Designing a minibinder for an AraC family regulator

The target is an AraC family two component transcriptional regulator from Bacillales.

Target sequence: MKAIIVDDEQHVREGLMLLGDWSRFGIDTIMEAADGNEAIKLIKEHRPEIIFTDMSMPKRDGISLLKWIHSSDLSSKTIVVSGYDDFDYMRNAICYKSFDYILKPIDPDILNEILEKAINEWNQQNSPVECHQEQNREMNVIQQIEQFLLESYNKEINLQEIADRFYLSREYISRKFKQEYQATITDFITNVRMNKAKELLQNHKLKIYEIAFQVGYQDEKYFSKVFKKTEGISPNEYRSMN

Starting binder sequence: SRREQHRRIVEWVFRFARRQLAAGLLTSEEVLEEFRRLVRAAIARGSMGLILAAYRLVLEHVQELQRRQ

A model of the two together, with the target as the first chain:
Amino acid sequence: MKAIIVDDEQHVREGLMLLGDWSRFGIDTIMEAADGNEAIKLIKEHRPEIIFTDMSMPKRDGISLLKWIHSSDLSSKTIVVSGYDDFDYMRNAICYKSFDYILKPIDPDILNEILEKAINEWNQQNSPVECHQEQNREMNVIQQIEQFLLESYNKEINLQEIADRFYLSREYISRKFKQEYQATITDFITNVRMNKAKELLQNHKLKIYEIAFQVGYQDEKYFSKVFKKTEGISPNEYRSMN
Amino acid sequence: SRREQHRRIVEWVFRFARRQLAAGLLTSEEVLEEFRRLVRAAIARGSMGLILAAYRLVLEHVQELQRRQ
Repeated sequence: MKAIIVDDEQHVREGLMLLGDWSRFGIDTIMEAADGNEAIKLIKEHRPEIIFTDMSMPKRDGISLLKWIHSSDLSSKTIVVSGYDDFDYMRNAICYKSFDYILKPIDPDILNEILEKAINEWNQQNSPVECHQEQNREMNVIQQIEQFLLESYNKEINLQEIADRFYLSREYISRKFKQEYQATITDFITNVRMNKAKELLQNHKLKIYEIAFQVGYQDEKYFSKVFKKTEGISPNEYRSMN
Repeated sequence: SRREQHRRIVEWVFRFARRQLAAGLLTSEEVLEEFRRLVRAAIARGSMGLILAAYRLVLEHVQELQRRQ
């Protein structure tokens, strides 16, 4: 596998090369570029699987490079390297679907965790058999989105609000959430709401319209329709089977 | 070679620490003394573990100062 490190500062490129456990991850070729124009030339020629890029480079800045990578439909895993005070660059990295980002100064533990994740995702996308060994040493951003949905299911939630909160594109969230949970975000929220509704239906003091509002519906008729579609029987019928 | 790789990392870690010092991000005399001790030990033993410990010492100090500001 091949990687490219794009940064105008030689000491940053050298640090990444020295701190990364490249051979452990099967990365035997590491290219360097000092600016975006040099990077584009090398990426076109060598098609590296991994791209590290800084955001503030001369001639073609990192934002322009990320946009070019995105528009070129490359399958490369792009990792943004940014300074602590470059918040706007991190936001743009999310907008152009970078795989991940690393703050300067480079932490070797974070670097190698990100490399491991990038290689595992690459192998999963290019493997005939899905690998189940990738996981869960830390809560990834998609798992964080799940937790947010579990805490907020009773509120109006739209994909753009999630995207803004987590600094991710709607397309990225939709694809990765469906990949991880085998369900759309909308289907996931509906299932959480229906499961909570079944719990609340055990309390015969709660009217159906009260349950609908508590689980996040504005209209009892719509809630009952969704419940019947999901459970096969109406909320009143479900309650009477108790 | 492994010996040449160790020398390159030692030189890089030393330059990293010097840059933080020049930027005013490495101000503790206790941290500087411990850093020097770890680097000397890393060179004497050819230890990758000790040079990485020296780097992490400076990194953690710099990160702590940046969080407080």

All structures and binding effects described here are computed predictions, not measurements.

Variant 1. Does swapping the binder's Glu60 to Arg, at a helix 3 position with no steady hold on the target, sacrifice binding strength? Prediction: No, strength improves over the start. Arg60 forms a salt bridge with target Asp164 and hydrogen bonds to the backbone of Ala163 and Leu168. A positive charge probably suits this patch better than a negative one. This variant becomes the reference, the best design so far, on which further swaps are made and judged.

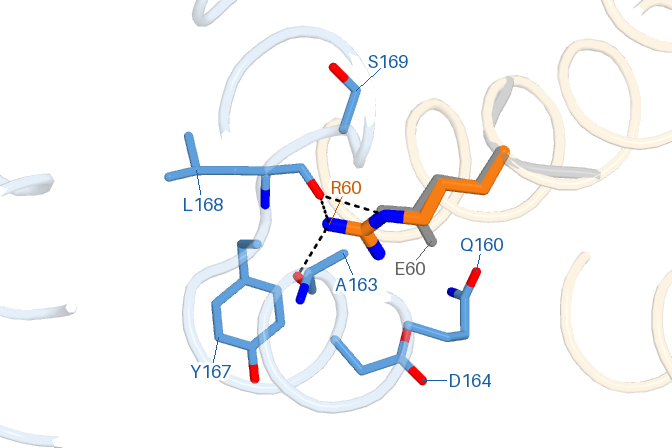
Glu60 to Arg near target Ala163, Asp164 and Leu168, with the old side chain gray, the new one orange and target residues blue. Each close-up shows one of several predicted models, with close polar atoms joined by dashes; the text counts only contacts that most of the models share.

Variant 2. Binder Trp12, in helix 1, lies against target Glu14, Gly15, Leu18 and Leu19 and hydrogen bonds to the His11 backbone. How would Trp12 to Gln change engagement? Prediction: It weakens engagement greatly. No reliable bound arrangement emerges, probably because glutamine cannot cover the surface that the broad indole ring does.

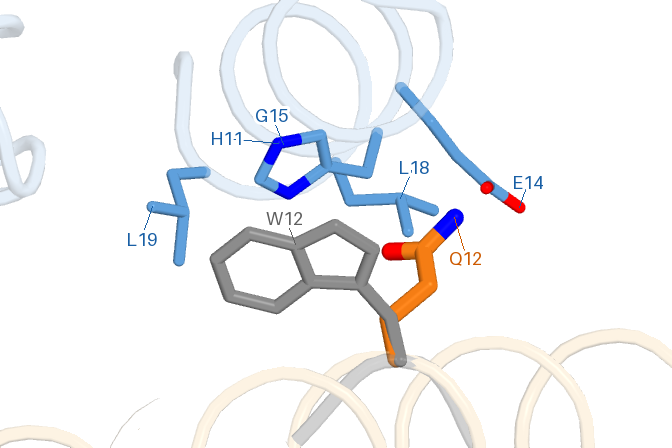
Trp12 to Gln, overlaid on the reference pose by target His11, Glu14, Gly15, Leu18 and Leu19.

Variant 3. Would Phe16 to His, replacing a helix 1 ring that rests on target Pro105, make a stronger or a weaker candidate? Prediction: Much weaker, it seems. The binder cannot be placed with confidence. The smaller, more polar histidine is likely a poor partner for proline's nonpolar ring.

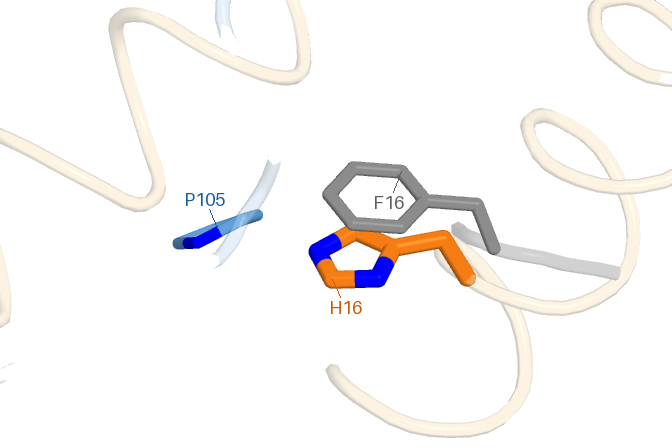
Phe16 to His, overlaid on the reference pose by target Pro105.

Variant 4. Binder Tyr55, in helix 3, touches target Leu19 and Pro108 and hydrogen bonds to the Ile106 backbone. Does Tyr55 to Phe sacrifice strength? Prediction: Yes, a great deal. No convincing complex forms. Only the hydroxyl is removed, which suggests that its hydrogen bond anchors the binder.

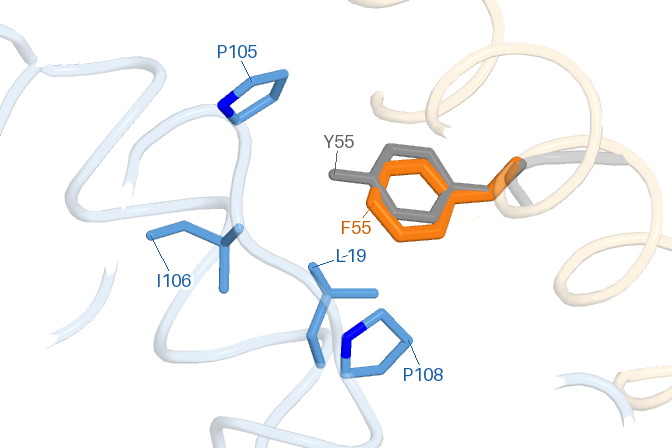
Tyr55 to Phe, overlaid on the reference pose by target Leu19, Ile106 and Pro108.

Variant 5. Binder Arg56, in helix 3, forms a salt bridge with target Asp109, leans on Tyr167 and hydrogen bonds to that residue's backbone. How would Arg56 to Trp change engagement? Prediction: It weakens engagement sharply, leaving the binder's position uncertain. Tryptophan cannot pair with the negative charge and may be too bulky here.

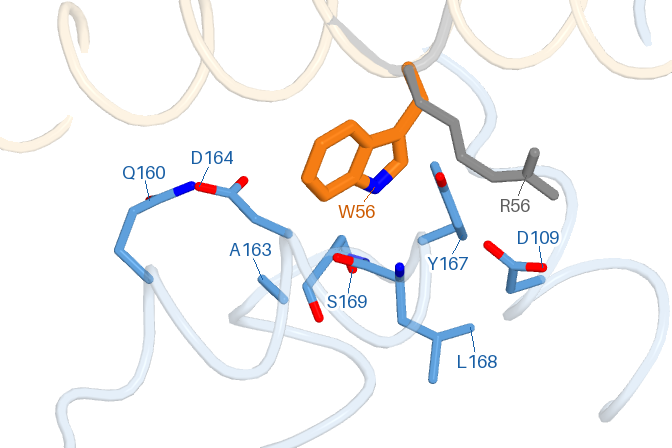
Arg56 to Trp, overlaid on the reference pose by target Asp109 and Tyr167.

Variant 6. Would Ile9 to Leu, where helix 1 meets target Leu18, make a stronger or a weaker candidate? Prediction: Stronger, it seems. Leu9 only grazes target Leu18 and Leu19, so the contacts do not explain the gain. The reference now carries Leu9 and Arg60.

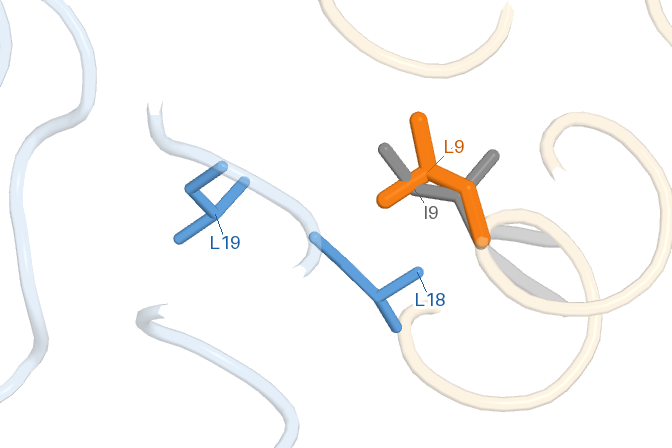
Ile9 to Leu beside target Leu18 and Leu19.

Variant 7. In helix 1, Leu9 brushes target Leu18 and Leu19, while binder Arg19 rests on target His11 and hydrogen bonds to it. Do Leu9 to Lys and Arg19 to His together sacrifice strength? Prediction: Yes, heavily. No dependable binding position is found. A charge beside the target's leucines or a shorter reach toward His11 could be responsible, but neither swap is tested alone.

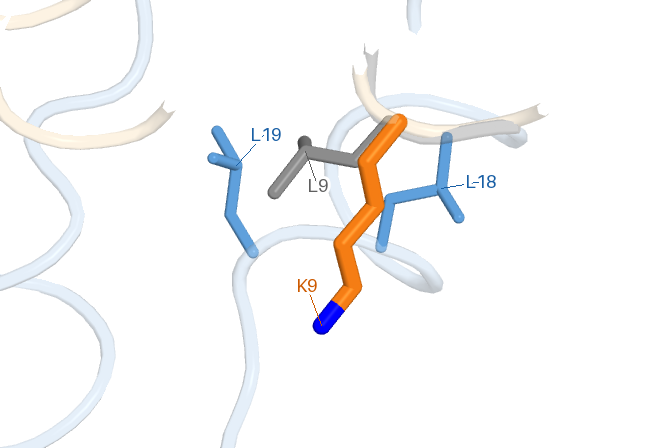
Leu9 to Lys, overlaid on the reference pose by target Leu18 and Leu19.

Variant 8. With Leu9 in place, binder Tyr55 still meets target Leu19, Pro108 and the Ile106 backbone. How would Tyr55 to Phe change engagement here? Prediction: It weakens engagement greatly. The binder again lacks a clear placement, reinforcing the inference that the hydroxyl matters.

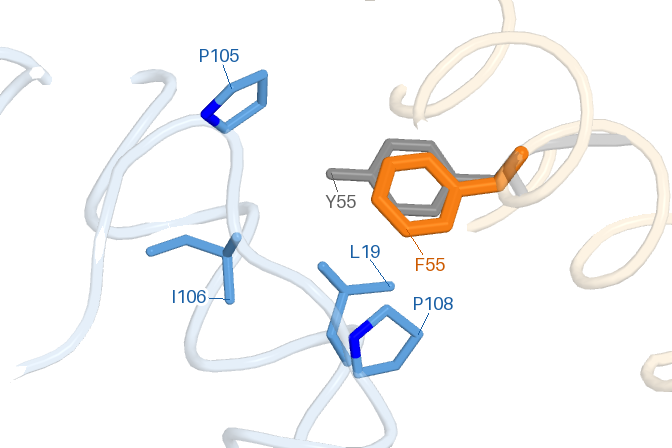
Tyr55 to Phe, overlaid on the reference pose by target Leu19, Pro105, Ile106 and Pro108.

Variant 9. Binder Arg19 hydrogen bonds to target His11, and binder Tyr55 to the backbone of target Ile106. Would Arg19 to Thr with Tyr55 to Trp be a stronger or a weaker candidate? Prediction: Far weaker, it seems, with no trustworthy complex. Losing the tyrosine hydroxyl may be enough to explain this, though the larger ring or the short threonine could contribute.

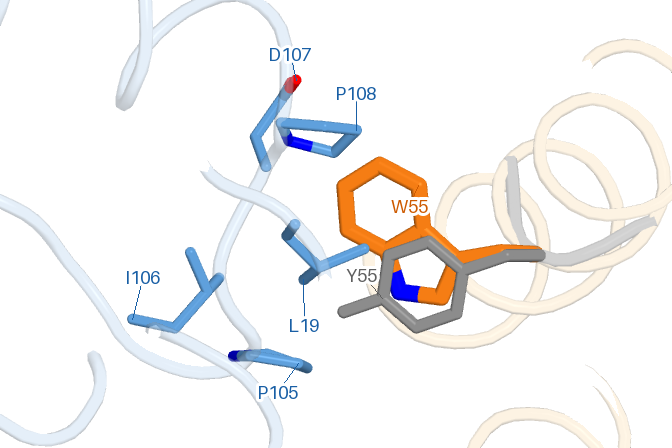
Tyr55 to Trp, overlaid on the reference pose by target Leu19, Ile106 and Pro108.

Variant 10. Binder Arg15, in helix 1, forms a salt bridge with target Glu14. Does Arg15 to Leu sacrifice strength? Prediction: Yes, strength is sacrificed. Leu15 makes no consistent contact with the target, so the likely cost is giving up an interaction and getting nothing in return.

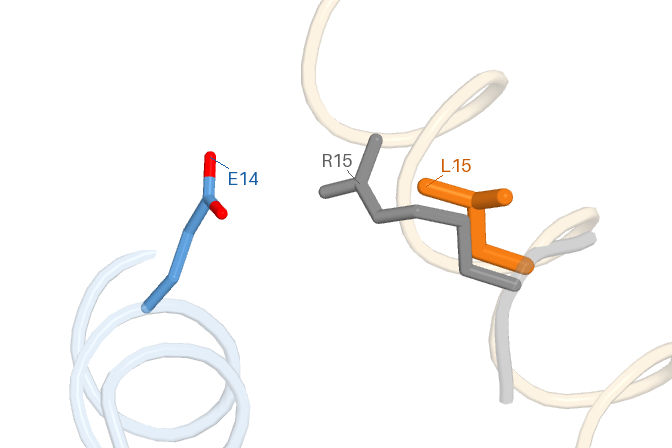
Arg15 to Leu beside target Glu14.

Variant 11. How would Gln5 to Leu, at an early helix 1 position with no lasting target contact, change engagement? Prediction: It leaves engagement about the same. Leu5 just reaches target Leu18, apparently too lightly to matter. The reference keeps Gln5.

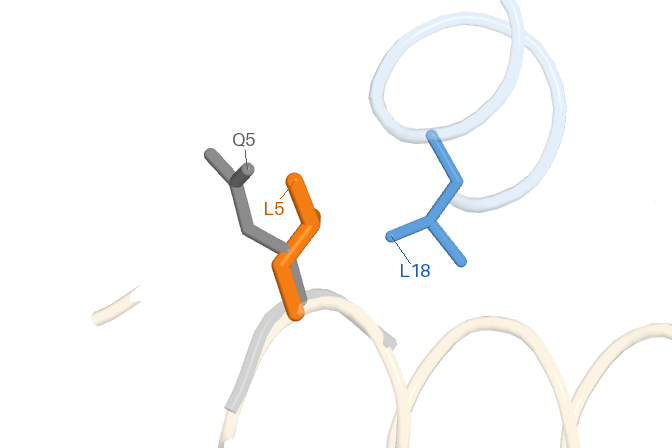
Gln5 to Leu beside target Leu18.

Variant 12. Binder Arg8, in helix 1, lies against target Leu18, and binder Arg56 pairs with target Asp109. Would Arg8 to Lys with Arg56 to Trp be a stronger or a weaker candidate? Prediction: Much weaker, it seems, and the bound arrangement is unresolved. Trp56 is the likelier cause, given its effect alone in variant 5, while the effect of Lys8 remains unknown.

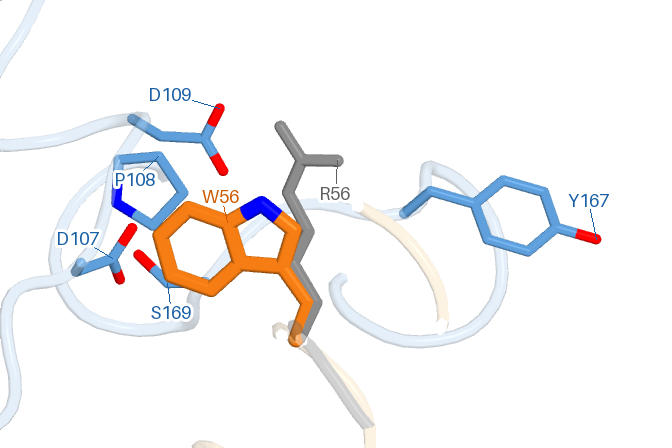
Arg56 to Trp, overlaid on the reference pose by target Pro108, Asp109 and Tyr167.

Variant 13. Binder Arg15 pairs with target Glu14, while Leu59 in helix 3 touches target Pro105 and Asp107. Do Arg15 to Tyr and Leu59 to Val sacrifice strength? Prediction: No, strength improves. Tyr15 settles against target His11, Val59 keeps the contact with target Pro105, and binder Tyr55 gains packing against target Ile106. The new ring may make up for the lost salt bridge, and the smaller valine may let helix 3 sit closer, but neither swap can be credited alone. Both join the reference.

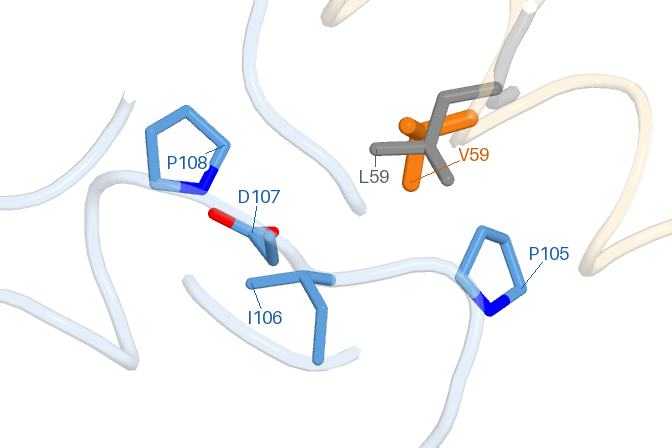
Leu59 to Val beside target Pro105, Ile106, Asp107 and Pro108.

Variant 14. Binder Tyr55 now sits against target Leu19, Ile106 and Pro108, and binder Val59 against target Pro105. How would Tyr55 to Ser with Val59 to Ile change engagement? Prediction: It weakens engagement severely, and no credible placement appears. Serine is probably too short to supply tyrosine's packing or backbone hydrogen bond, although the share due to Ile59 cannot be separated.

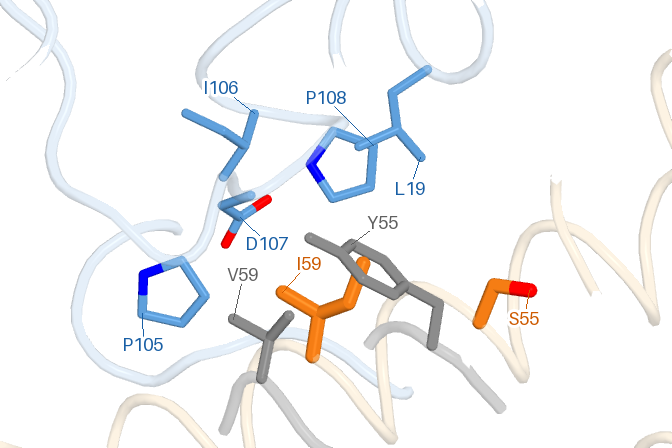
Tyr55 to Ser and Val59 to Ile, overlaid on the reference pose by target Leu19, Pro105, Ile106 and Pro108.

Variant 15. Would Ala53 to Gln, where helix 3 meets target Tyr167, make a stronger or a weaker candidate? Prediction: Weaker, it seems. Gln53 finds no steady partner and the binder shifts. Its Arg56 loses packing against target Tyr167 and Leu168, and its Arg60 loses the salt bridge to target Asp164. The longer side chain probably does not fit this close approach.

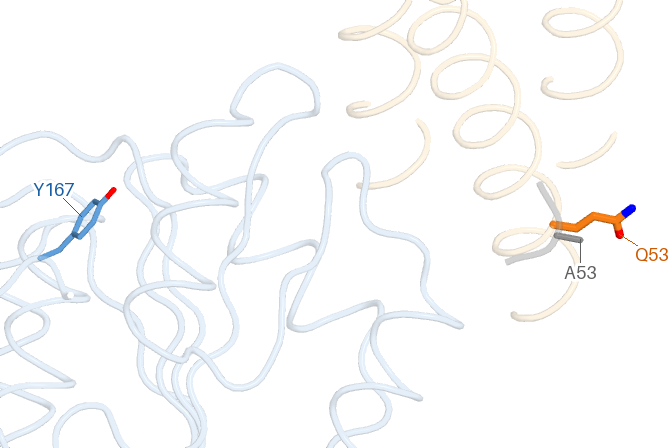
Ala53 to Gln beside target Tyr167.

Variant 16. Binder Gln66, near the end of helix 3, rests on target Tyr84. Does Gln66 to Arg sacrifice strength? Prediction: Yes, strength drops. Arg66 keeps that contact and adds a hydrogen bond to the backbone of target Lys104. However, binder Ala53 and Arg56 lose their packing against target Tyr167, and Arg56 also parts from target Leu168. These distant losses appear to outweigh the new bond.

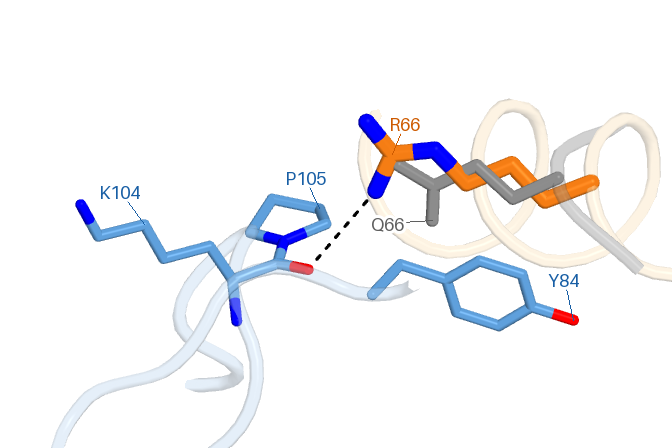
Gln66 to Arg beside target Tyr84, Lys104 and Pro105.

The best design overall is variant 13, which is predicted to bind far better than the start. It carries Ile9 to Leu, Arg15 to Tyr, Leu59 to Val and Glu60 to Arg.

Final binder sequence: SRREQHRRLVEWVFYFARRQLAAGLLTSEEVLEEFRRLVRAAIARGSMGLILAAYRLVVRHVQELQRRQ

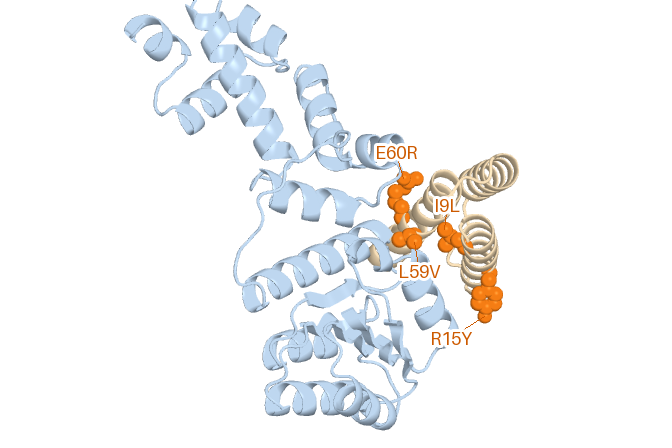
The whole final complex, with the target pale blue, the binder pale orange and side chains that differ from the start as orange spheres.

What does this target want from a binder? The predictions favor three aromatic anchors: Trp12 on the target helix running from His11 to Leu19, Phe16 on target Pro105, and Tyr55 with its hydroxyl at the backbone of target Ile106. Around them, the best design has Leu9, the pairing of Tyr15 with Val59, and Arg19 against target His11. Binder Val59 and Val62 add nonpolar cover for target Pro105.

The predictions also favor arginines at binder positions 56 and 60, facing target Asp109 and Asp164, with a small residue at 53 and glutamine over arginine at 66. They argue against making the Trp12 or Phe16 anchors more polar, replacing Tyr55, putting tryptophan at 56, dropping a salt bridge with nothing in its place, and gaining a bond at one edge at the cost of packing elsewhere.